Nanobody mutants against the designed protein 2DS25.1

The target was the computationally designed protein 2DS25.1.

Target sequence: DEEEIQKAIEELLRKGVSEEEAAIIIVQRFNVAVVVVVQDERQAKHISEYIRRYIPEADVILFANIVVIKVETHELRKRVWEAAQKAY

Starting nanobody, numbered sequentially along the chain: QVQLQESGGGLVQPGGSLRLSCAASGSGFRIYDFGWYRQAPGKQRELVAAIAPDGSTNYADSVKGRFTISRDNAKNTVYLQMNSLKPEDTAVYYCTAIDKSFWIQYWGQGTQVTVSS

Predicted complex (target, then binder):
Amino acid sequence: DEEEIQKAIEELLRKGVSEEEAAIIIVQRFNVAVVVVVQDERQAKHISEYIRRYIPEADVILFANIVVIKVETHELRKRVWEAAQKAY
Amino acid sequence: QVQLQESGGGLVQPGGSLRLSCAASGSGFRIYDFGWYRQAPGKQRELVAAIAPDGSTNYADSVKGRFTISRDNAKNTVYLQMNSLKPEDTAVYYCTAIDKSFWIQYWGQGTQVTVSS
Repeated sequence: DEEEIQKAIEELLRKGVSEEEAAIIIVQRFNVAVVVVVQDERQAKHISEYIRRYIPEADVILFANIVVIKVETHELRKRVWEAAQKAY
Repeated sequence: QVQLQESGGGLVQPGGSLRLSCAASGSGFRIYDFGWYRQAPGKQRELVAAIAPDGSTNYADSVKGRFTISRDNAKNTVYLQMNSLKPEDTAVYYCTAIDKSFWIQYWGQGTQVTVSS
């Protein structure tokens, strides 16, 4: 869930892992996540709001300029992937 | 990890041309799929053109024959040549890089293209 993902990200950052590297590790750990990296926090917030509206099943973590989106199935991951491309 | 910076946008008259550039910094340029998306005010973002690592391309119907995507692996740069521009092409254009192996999308900040008399 979002709380679990948030704690994992915070631990990695505390250990000195960059935000982008932490996001990649989280994707690999959870296996059904999408990572979207943008140029600023406003763009990240916009994408997160769009995903939460259109795919309410998703756990969305907004972290600086990175959006980590976790879902339960590969089919939902494909939907999230496509939605993020449209939302930006 | 990749960072994308678009350039080349601006104001141009109908029928004119612009070339957008997307400079990619970081490693792994050759393995990414790249794309250009655009978003006009009040509309959803749409794919304009995409180019795969093997060089194969894909275009939206609305731009076929007018726009050309290309990549220069030596310069780590992706281009969008836009010819015969129409007012309907007015939008913010975003470069994107896709790492399908890790389900990661990288997005640039966008560059404004305005086609107007």

All structures and binding effects described here were predicted by computation, not measured.

The first mutant carried Ile98Glu in CDR3, where the isoleucine had packed against target Trp81. The change was predicted to boost binding, and this mutant became the current lead. Glu98 kept the tryptophan contact and added a hydrogen bond to target Gln85. Glutamate probably suited the site because its methylene groups can lie against a ring while its carboxylate reaches a polar neighbor.

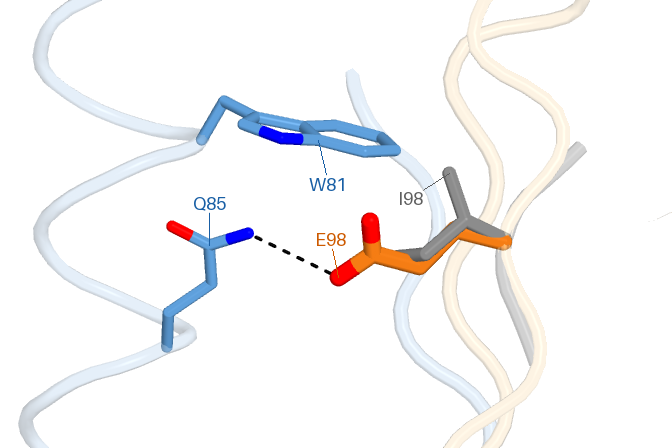
Ile98Glu beside target Trp81 and Gln85, with the old side chain in gray, the new one in orange and target residues in blue. In every panel, a dashed line is a polar contact in that particular model; the description keeps to bonds found in a majority of the models.

Glu98Asp + Ile104Val + Tyr106Asp altered the new glutamate and two other CDR3 residues. Ile104 had rested on target Val35 and Val37, and Tyr106 had touched Val37 and hydrogen-bonded to target Glu20. Predicted affinity was far lower than for the current lead, and no reliable complex emerged. Shorter side chains may have left gaps, and Asp106 may have repelled Glu20, but these effects could not be separated.

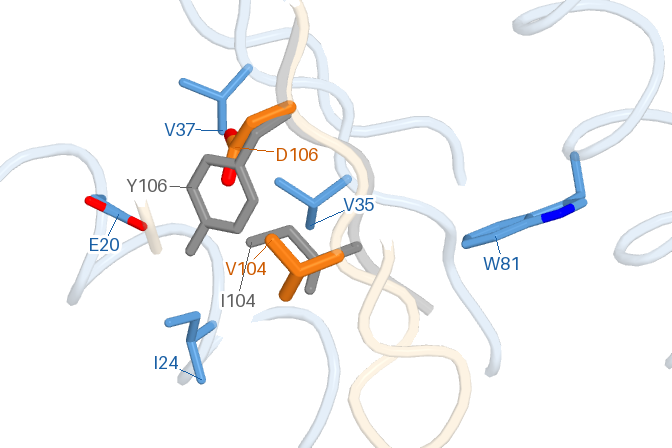
Ile104Val and Tyr106Asp, laid onto the earlier design's pose, with target Glu20, Val35 and Val37.

Trp103Leu replaced a CDR3 residue that lay against target Val34, Arg77, Lys78 and Trp81 and paired its backbone with Val35. By the model, this mutant was much less likely to bind. It could not be placed on the target with confidence, which suggested that leucine was too small to cover the surface spanned by the indole ring.

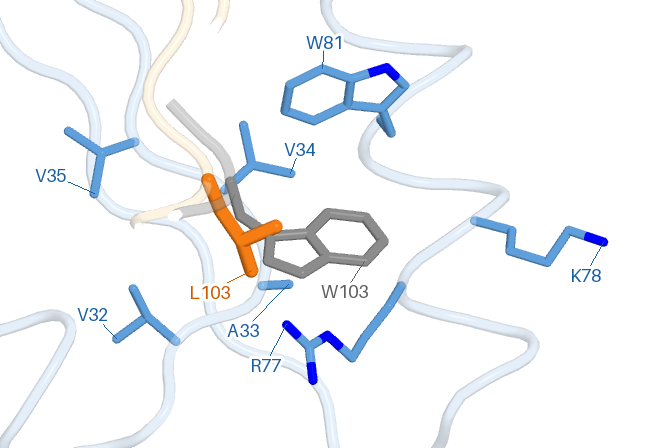
Trp103Leu among target Val34, Val35, Arg77, Lys78 and Trp81.

Glu98Leu exchanged the side chain that touched target Trp81 and hydrogen-bonded to Gln85. Predicted affinity decreased sharply, and the binding mode became uncertain. Leucine cannot form that hydrogen bond, but neither could the original isoleucine, which had supported a defined complex. Side-chain shape may therefore have mattered too.

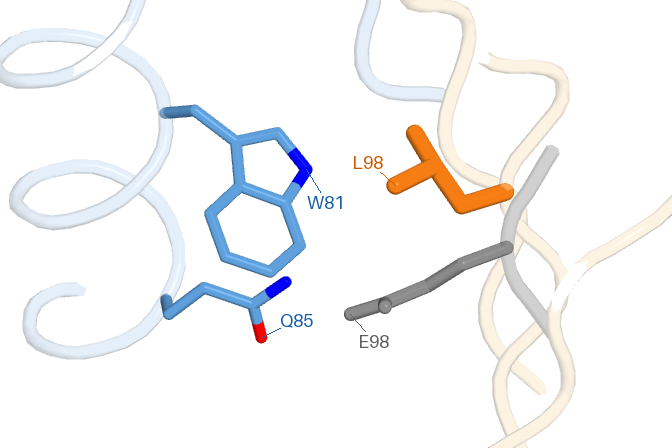
Glu98Leu with target Trp81 and Gln85.

Glu98Gly + Ile104Ser + Tyr106Val trimmed the residues facing, respectively, target Trp81 and Gln85, Val35 and Val37, and Glu20 and Val37. The combination was predicted to diminish binding greatly and gave no dependable structure. The simultaneous loss of nonpolar surface and hydrogen-bonding groups was a plausible cause.

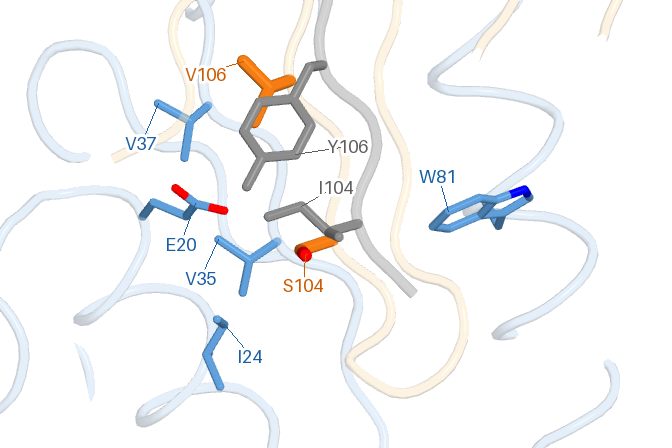
Ile104Ser and Tyr106Val near target Glu20, Val35 and Val37.

Gly28Arg + Asp99Asn + Tyr106Phe involved both CDR1 and CDR3. Gly28 had made no lasting target contact, Asp99 had grazed target Trp81, and Tyr106 had lain against Glu20 and Val37, hydrogen-bonding to the former. Predicted affinity was much higher, and the mutant became the current lead.

Arg28 formed a salt bridge with target Glu21, packed against Glu20 and Ile24, and made a backbone hydrogen bond to Glu20. Binder Ser27 and Tyr32 now hydrogen-bonded to Glu20 as well. Phe106 kept the packing without the hydroxyl's bond, and Asn99 remained peripheral. Bringing a positive charge to the acidic end of a target helix offered a likely explanation, although none of the changes was tested alone.

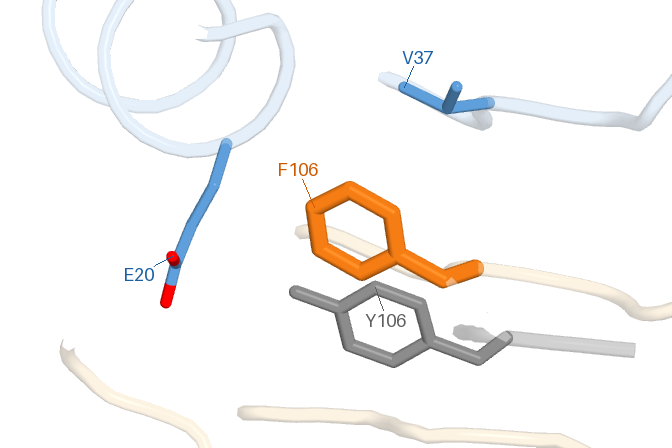
Tyr106Phe with target Glu20 and Val37.

Ser27Arg + Phe102Trp + Ile104Tyr enlarged three side chains. Ser27 had made a backbone hydrogen bond to target Glu20, Phe102 had touched Ile24, and Ile104 now sat against Ala23 and Ile24. The mutant was far less likely to bind, by the model, and its placement was unresolved. The larger rings may have crowded the target helix, though Arg27 could also have contributed.

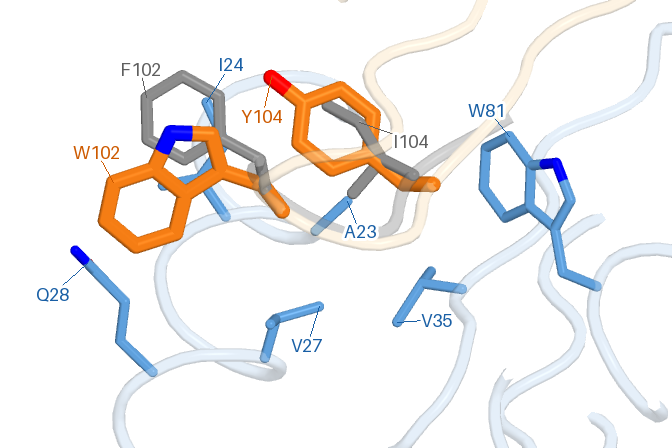
Ile104Tyr and Phe102Trp near target Ala23, Ile24, Val27 and Gln28.

Arg28Tyr + Phe102Val + Trp103Val removed the arginine paired with target Glu21, the ring on Ile24, and the indole contacting Val34, His74, Arg77 and Trp81. A large decrease in predicted affinity followed, with no trustworthy complex. This agreed with the result for leucine at binder position 103, although the other changes may have added to the loss.

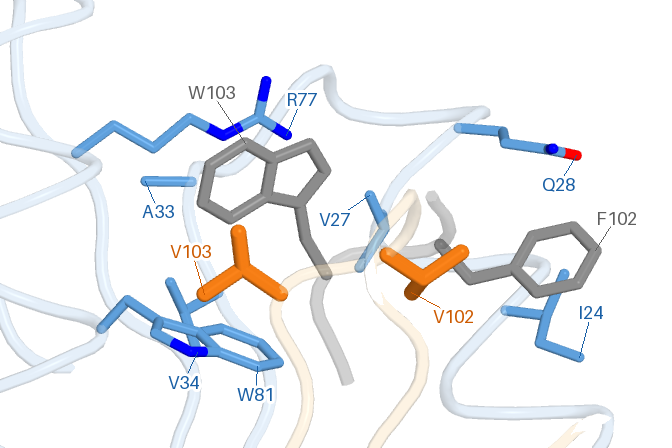
Trp103Val and Phe102Val, laid onto the earlier design's pose, with target Ile24, Val34, Arg77 and Trp81.

Ser27His + Arg28Lys + Ile104Leu changed the CDR1 pair that engaged target Glu20 and Glu21, along with the isoleucine on Ala23 and Ile24. Predicted affinity was lower than for the current lead. His27 only brushed the glutamates, and Lys28 touched Glu20 but formed no salt bridge. Leu104 kept the isoleucine's contacts and reached target Val35. The weaker CDR1 attachment seemed the likelier cause, hinting that positive charge alone did not replace arginine.

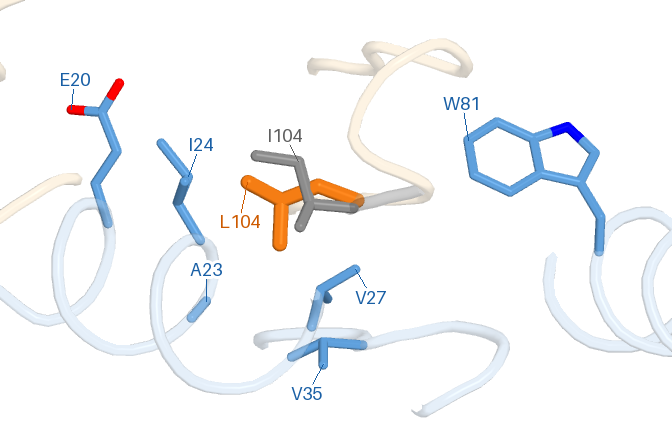
Ile104Leu with target Ala23, Ile24 and Val35.

In Ser27Lys + Gln105Val, the serine had bonded to target Glu20 through the backbone. Gln105, in CDR3, had paired with the backbone of target Val35 and Val37, packed on Val36 and Trp81, and hydrogen-bonded to the Trp81 backbone. The pair was predicted to diminish binding strongly. Val105 preserved the strand pairing and packing but lacked the amide that had reached Trp81. Lys27 scarcely met Glu20, and binder Arg28 lost its backbone bond there. Either set of losses could have been responsible.

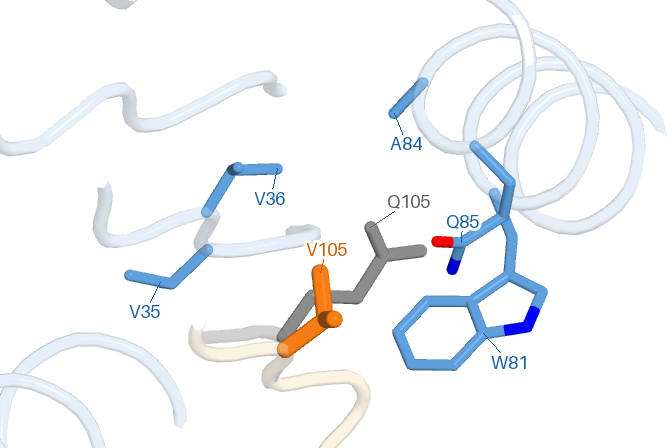
Gln105Val with target Val35, Val36 and Trp81.

Gly26Asn + Tyr32Arg + Lys100Arg replaced a glycine at the edge of target Glu20, a tyrosine packed and hydrogen-bonded against it, and a CDR3 lysine lying on Trp81. Predicted affinity decreased steeply. Asn26 and Arg100 made much the same contacts as their predecessors, whereas Arg32 had no stable partner and binder Ser27 lost its bond to Glu20. Loss of the tyrosine probably contributed, and replacing glycine may have strained the loop.

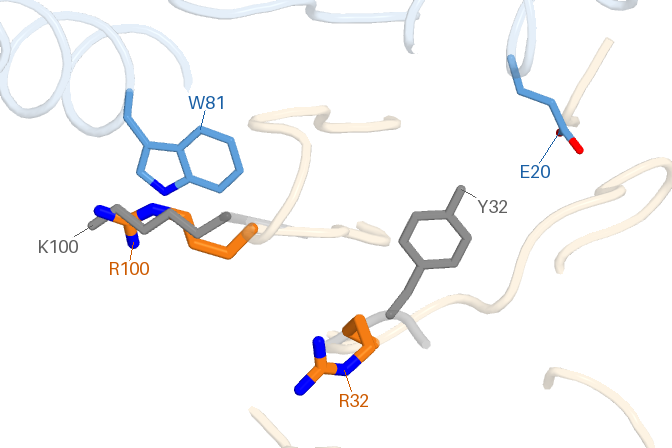
Lys100Arg and Tyr32Arg with target Trp81 and Glu20.

Tyr32Arg + Ile104Leu again took the tyrosine from target Glu20, this time with the isoleucine on Ala23 and Ile24. The model rated this mutant less likely to bind. Leu104 packed on target Ile24 and Val35, while Arg32 stayed unengaged and binder Ser27 and Arg28 lost their backbone bonds to Glu20. Tyr32 may have helped to hold the rest of CDR1 in place.

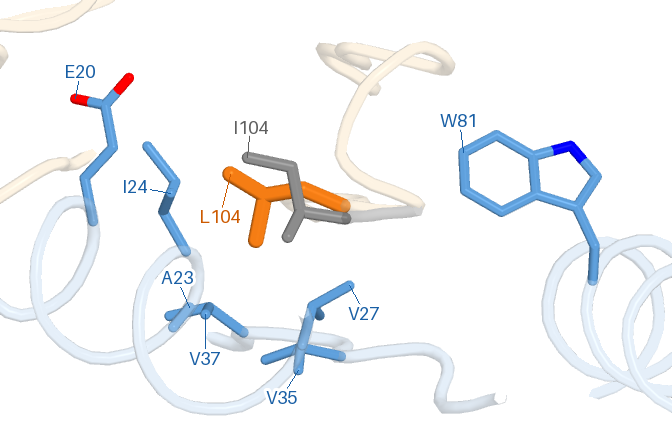
Ile104Leu near target Ala23, Ile24, Val27 and Val35.

Ser27Gly + Tyr32Arg was confined to CDR1, where both original residues had hydrogen-bonded to target Glu20. Predicted affinity was lower. Gly27 made only glancing contact, Arg32 made none that persisted, and binder Arg28 came away from Glu20 and Ile24. New Glu20 contacts from binder Gln1 and Val2 apparently did not compensate.

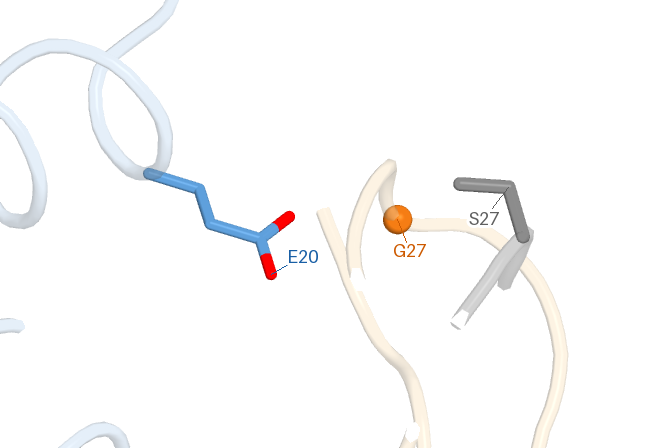
Ser27Gly with target Glu20, the old binder laid onto the new pose.

Phe29Asn + Tyr32Asn exchanged two CDR1 aromatics, of which only Tyr32 had steadily touched the target, at Glu20. These changes were predicted to diminish binding. Neither asparagine engaged the target, and binder Ser27 and Arg28 again lost contacts with Glu20. Similar losses with two different replacements supported a role for the Tyr32 ring and hydroxyl, though Phe29 may also have shaped the loop.

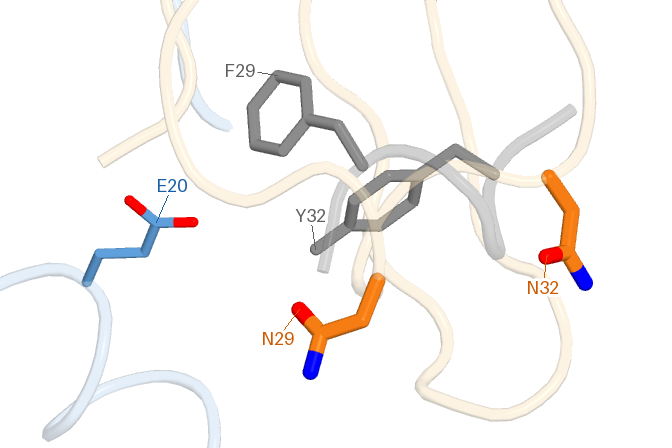
Tyr32Asn and Phe29Asn with target Glu20.

Arg28Ser + Lys100Tyr replaced the arginine spanning target Glu20, Glu21 and Ile24 and the lysine on Trp81. Predicted affinity was far below that of the current lead. Ser28 hydrogen-bonded to Glu20 but provided neither the salt bridge nor the packing. Tyr100 kept the Trp81 contact and added a hydrogen bond, so the missing arginine was the more evident liability.

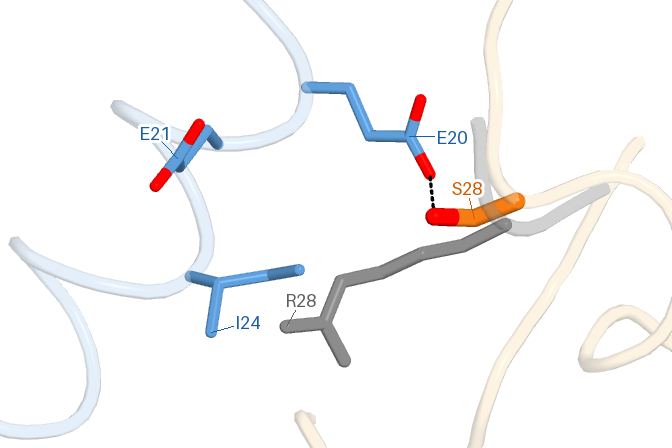
Arg28Ser with target Glu20, Glu21 and Ile24.

Lys100Arg was then made alone, at the residue packed against target Trp81. Predicted affinity was essentially unchanged, and the current lead was retained. Arginine made the same contact, suggesting that either long, basic side chain could serve. The earlier loss with Gly26Asn + Tyr32Arg + Lys100Arg thus probably arose in CDR1.

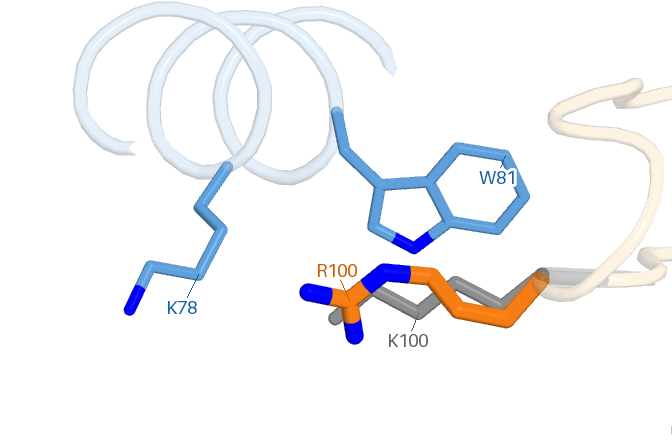
Lys100Arg beside target Lys78 and Trp81.

Ile104Ser + Phe106Tyr changed the residues resting on target Ala23 and Ile24 and on Glu20 and Val37. By the model, binding was much less likely. Ser104 left the helix and only skimmed target Val35 and Trp81. Tyr106 touched Val37 but not Glu20, and binder Ser27 and Arg28 lost their backbone bonds to that glutamate. A small polar residue probably filled the nonpolar site poorly, though the restored hydroxyl at position 106 may have shared the cost.

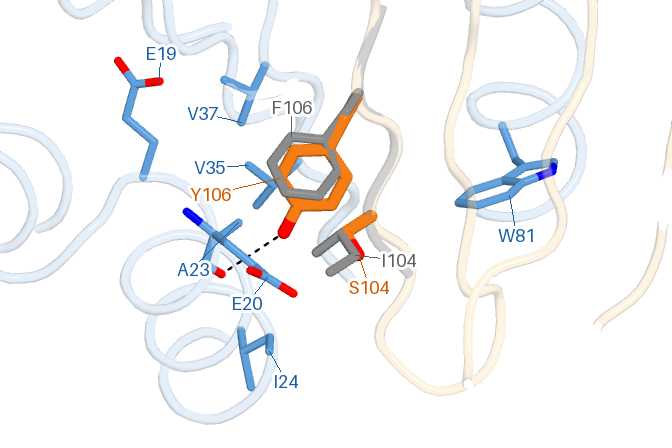
Phe106Tyr and Ile104Ser with target Glu20, Ala23, Ile24, Val35 and Val37.

Phe34His + Phe102Tyr altered a CDR1 residue with no regular target contact and the CDR3 ring on target Ile24. Predicted affinity increased, and this mutant became the current lead. His34 remained out of contact, and Tyr102 still packed on Ile24. In the framework, binder Gln39 gained contact with target Tyr88, Gln44 with Lys86 and Arg45 with the Ala87 backbone, while other Tyr88 contacts were lost. The contacts did not clearly explain the gain or assign it to either change.

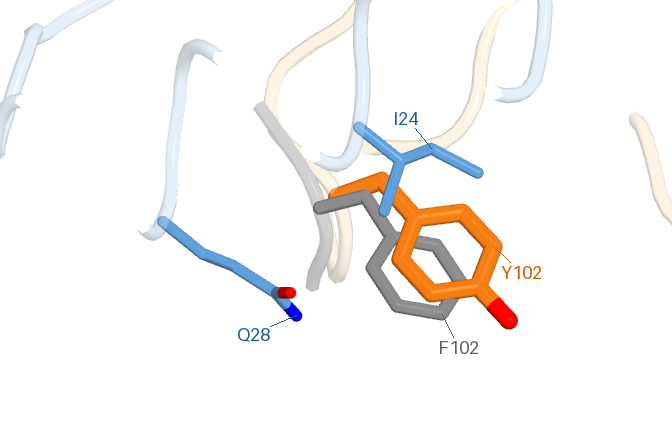
Phe102Tyr with target Ile24 and Gln28.

Arg28Leu + Asn99His replaced the arginine, now salt-bridged to both target Glu20 and Glu21, and the asparagine at the fringe of Trp81. Predicted affinity was lower than for the current lead. Leu28 still packed on Glu20 but lost the salt bridges and backbone hydrogen bond, while His99 remained marginal. Loss of the charge pairing was the most likely reason.

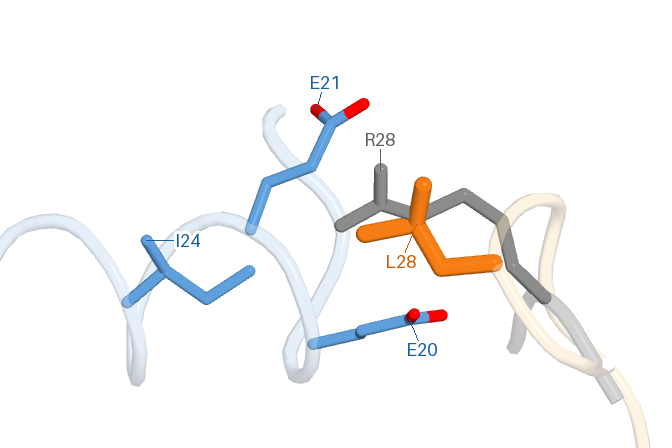
Arg28Leu with target Glu20, Glu21 and Ile24.

The best design overall carried Gly28Arg + Phe34His + Ile98Glu + Asp99Asn + Phe102Tyr + Tyr106Phe. Its interface was modelled with confidence, and its predicted affinity was far higher than that of the starting nanobody.

Final sequence: QVQLQESGGGLVQPGGSLRLSCAASGSRFRIYDHGWYRQAPGKQRELVAAIAPDGSTNYADSVKGRFTISRDNAKNTVYLQMNSLKPEDTAVYYCTAENKSYWIQFWGQGTQVTVSS

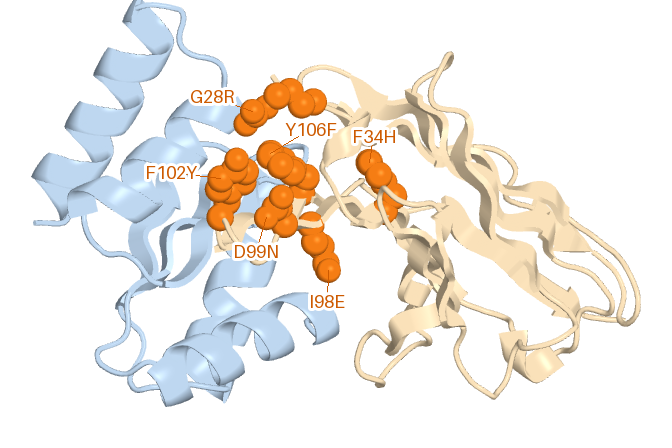
The whole final complex, with the target in pale blue, the binder in pale orange and side chains that differ from the start as orange spheres.

The predictions favored a binder whose residues 103, 105 and 107 paired through their backbones with the target strand at Val35 and Val37. Around that pairing, they favored tryptophan at binder position 103 against target Val34, Arg77 and Trp81, glutamate at 98 reaching Gln85, and glutamine at 105 reaching the Trp81 backbone. Lysine and arginine served equally at position 100. The nonpolar surface around target Ala23, Ile24 and Val37 was best matched by isoleucine at 104, tyrosine or phenylalanine at 102, and phenylalanine at 106. Target Glu20 and Glu21 were best met by binder Arg28, supported by Tyr32. Framework contacts around target Gln85 to Tyr88 completed the interface but were not varied directly.

The predictions disfavored smaller aliphatic residues at binder position 103 and leucine at 98. On evidence from combined changes only, they also disfavored replacing Arg28, Tyr32 or Gln105, and making position 104 much smaller or bulkier. Added positive charge was not enough in itself, since mutants with basic residues at 27 or 32 all had lower predicted affinity despite the nearby target glutamates.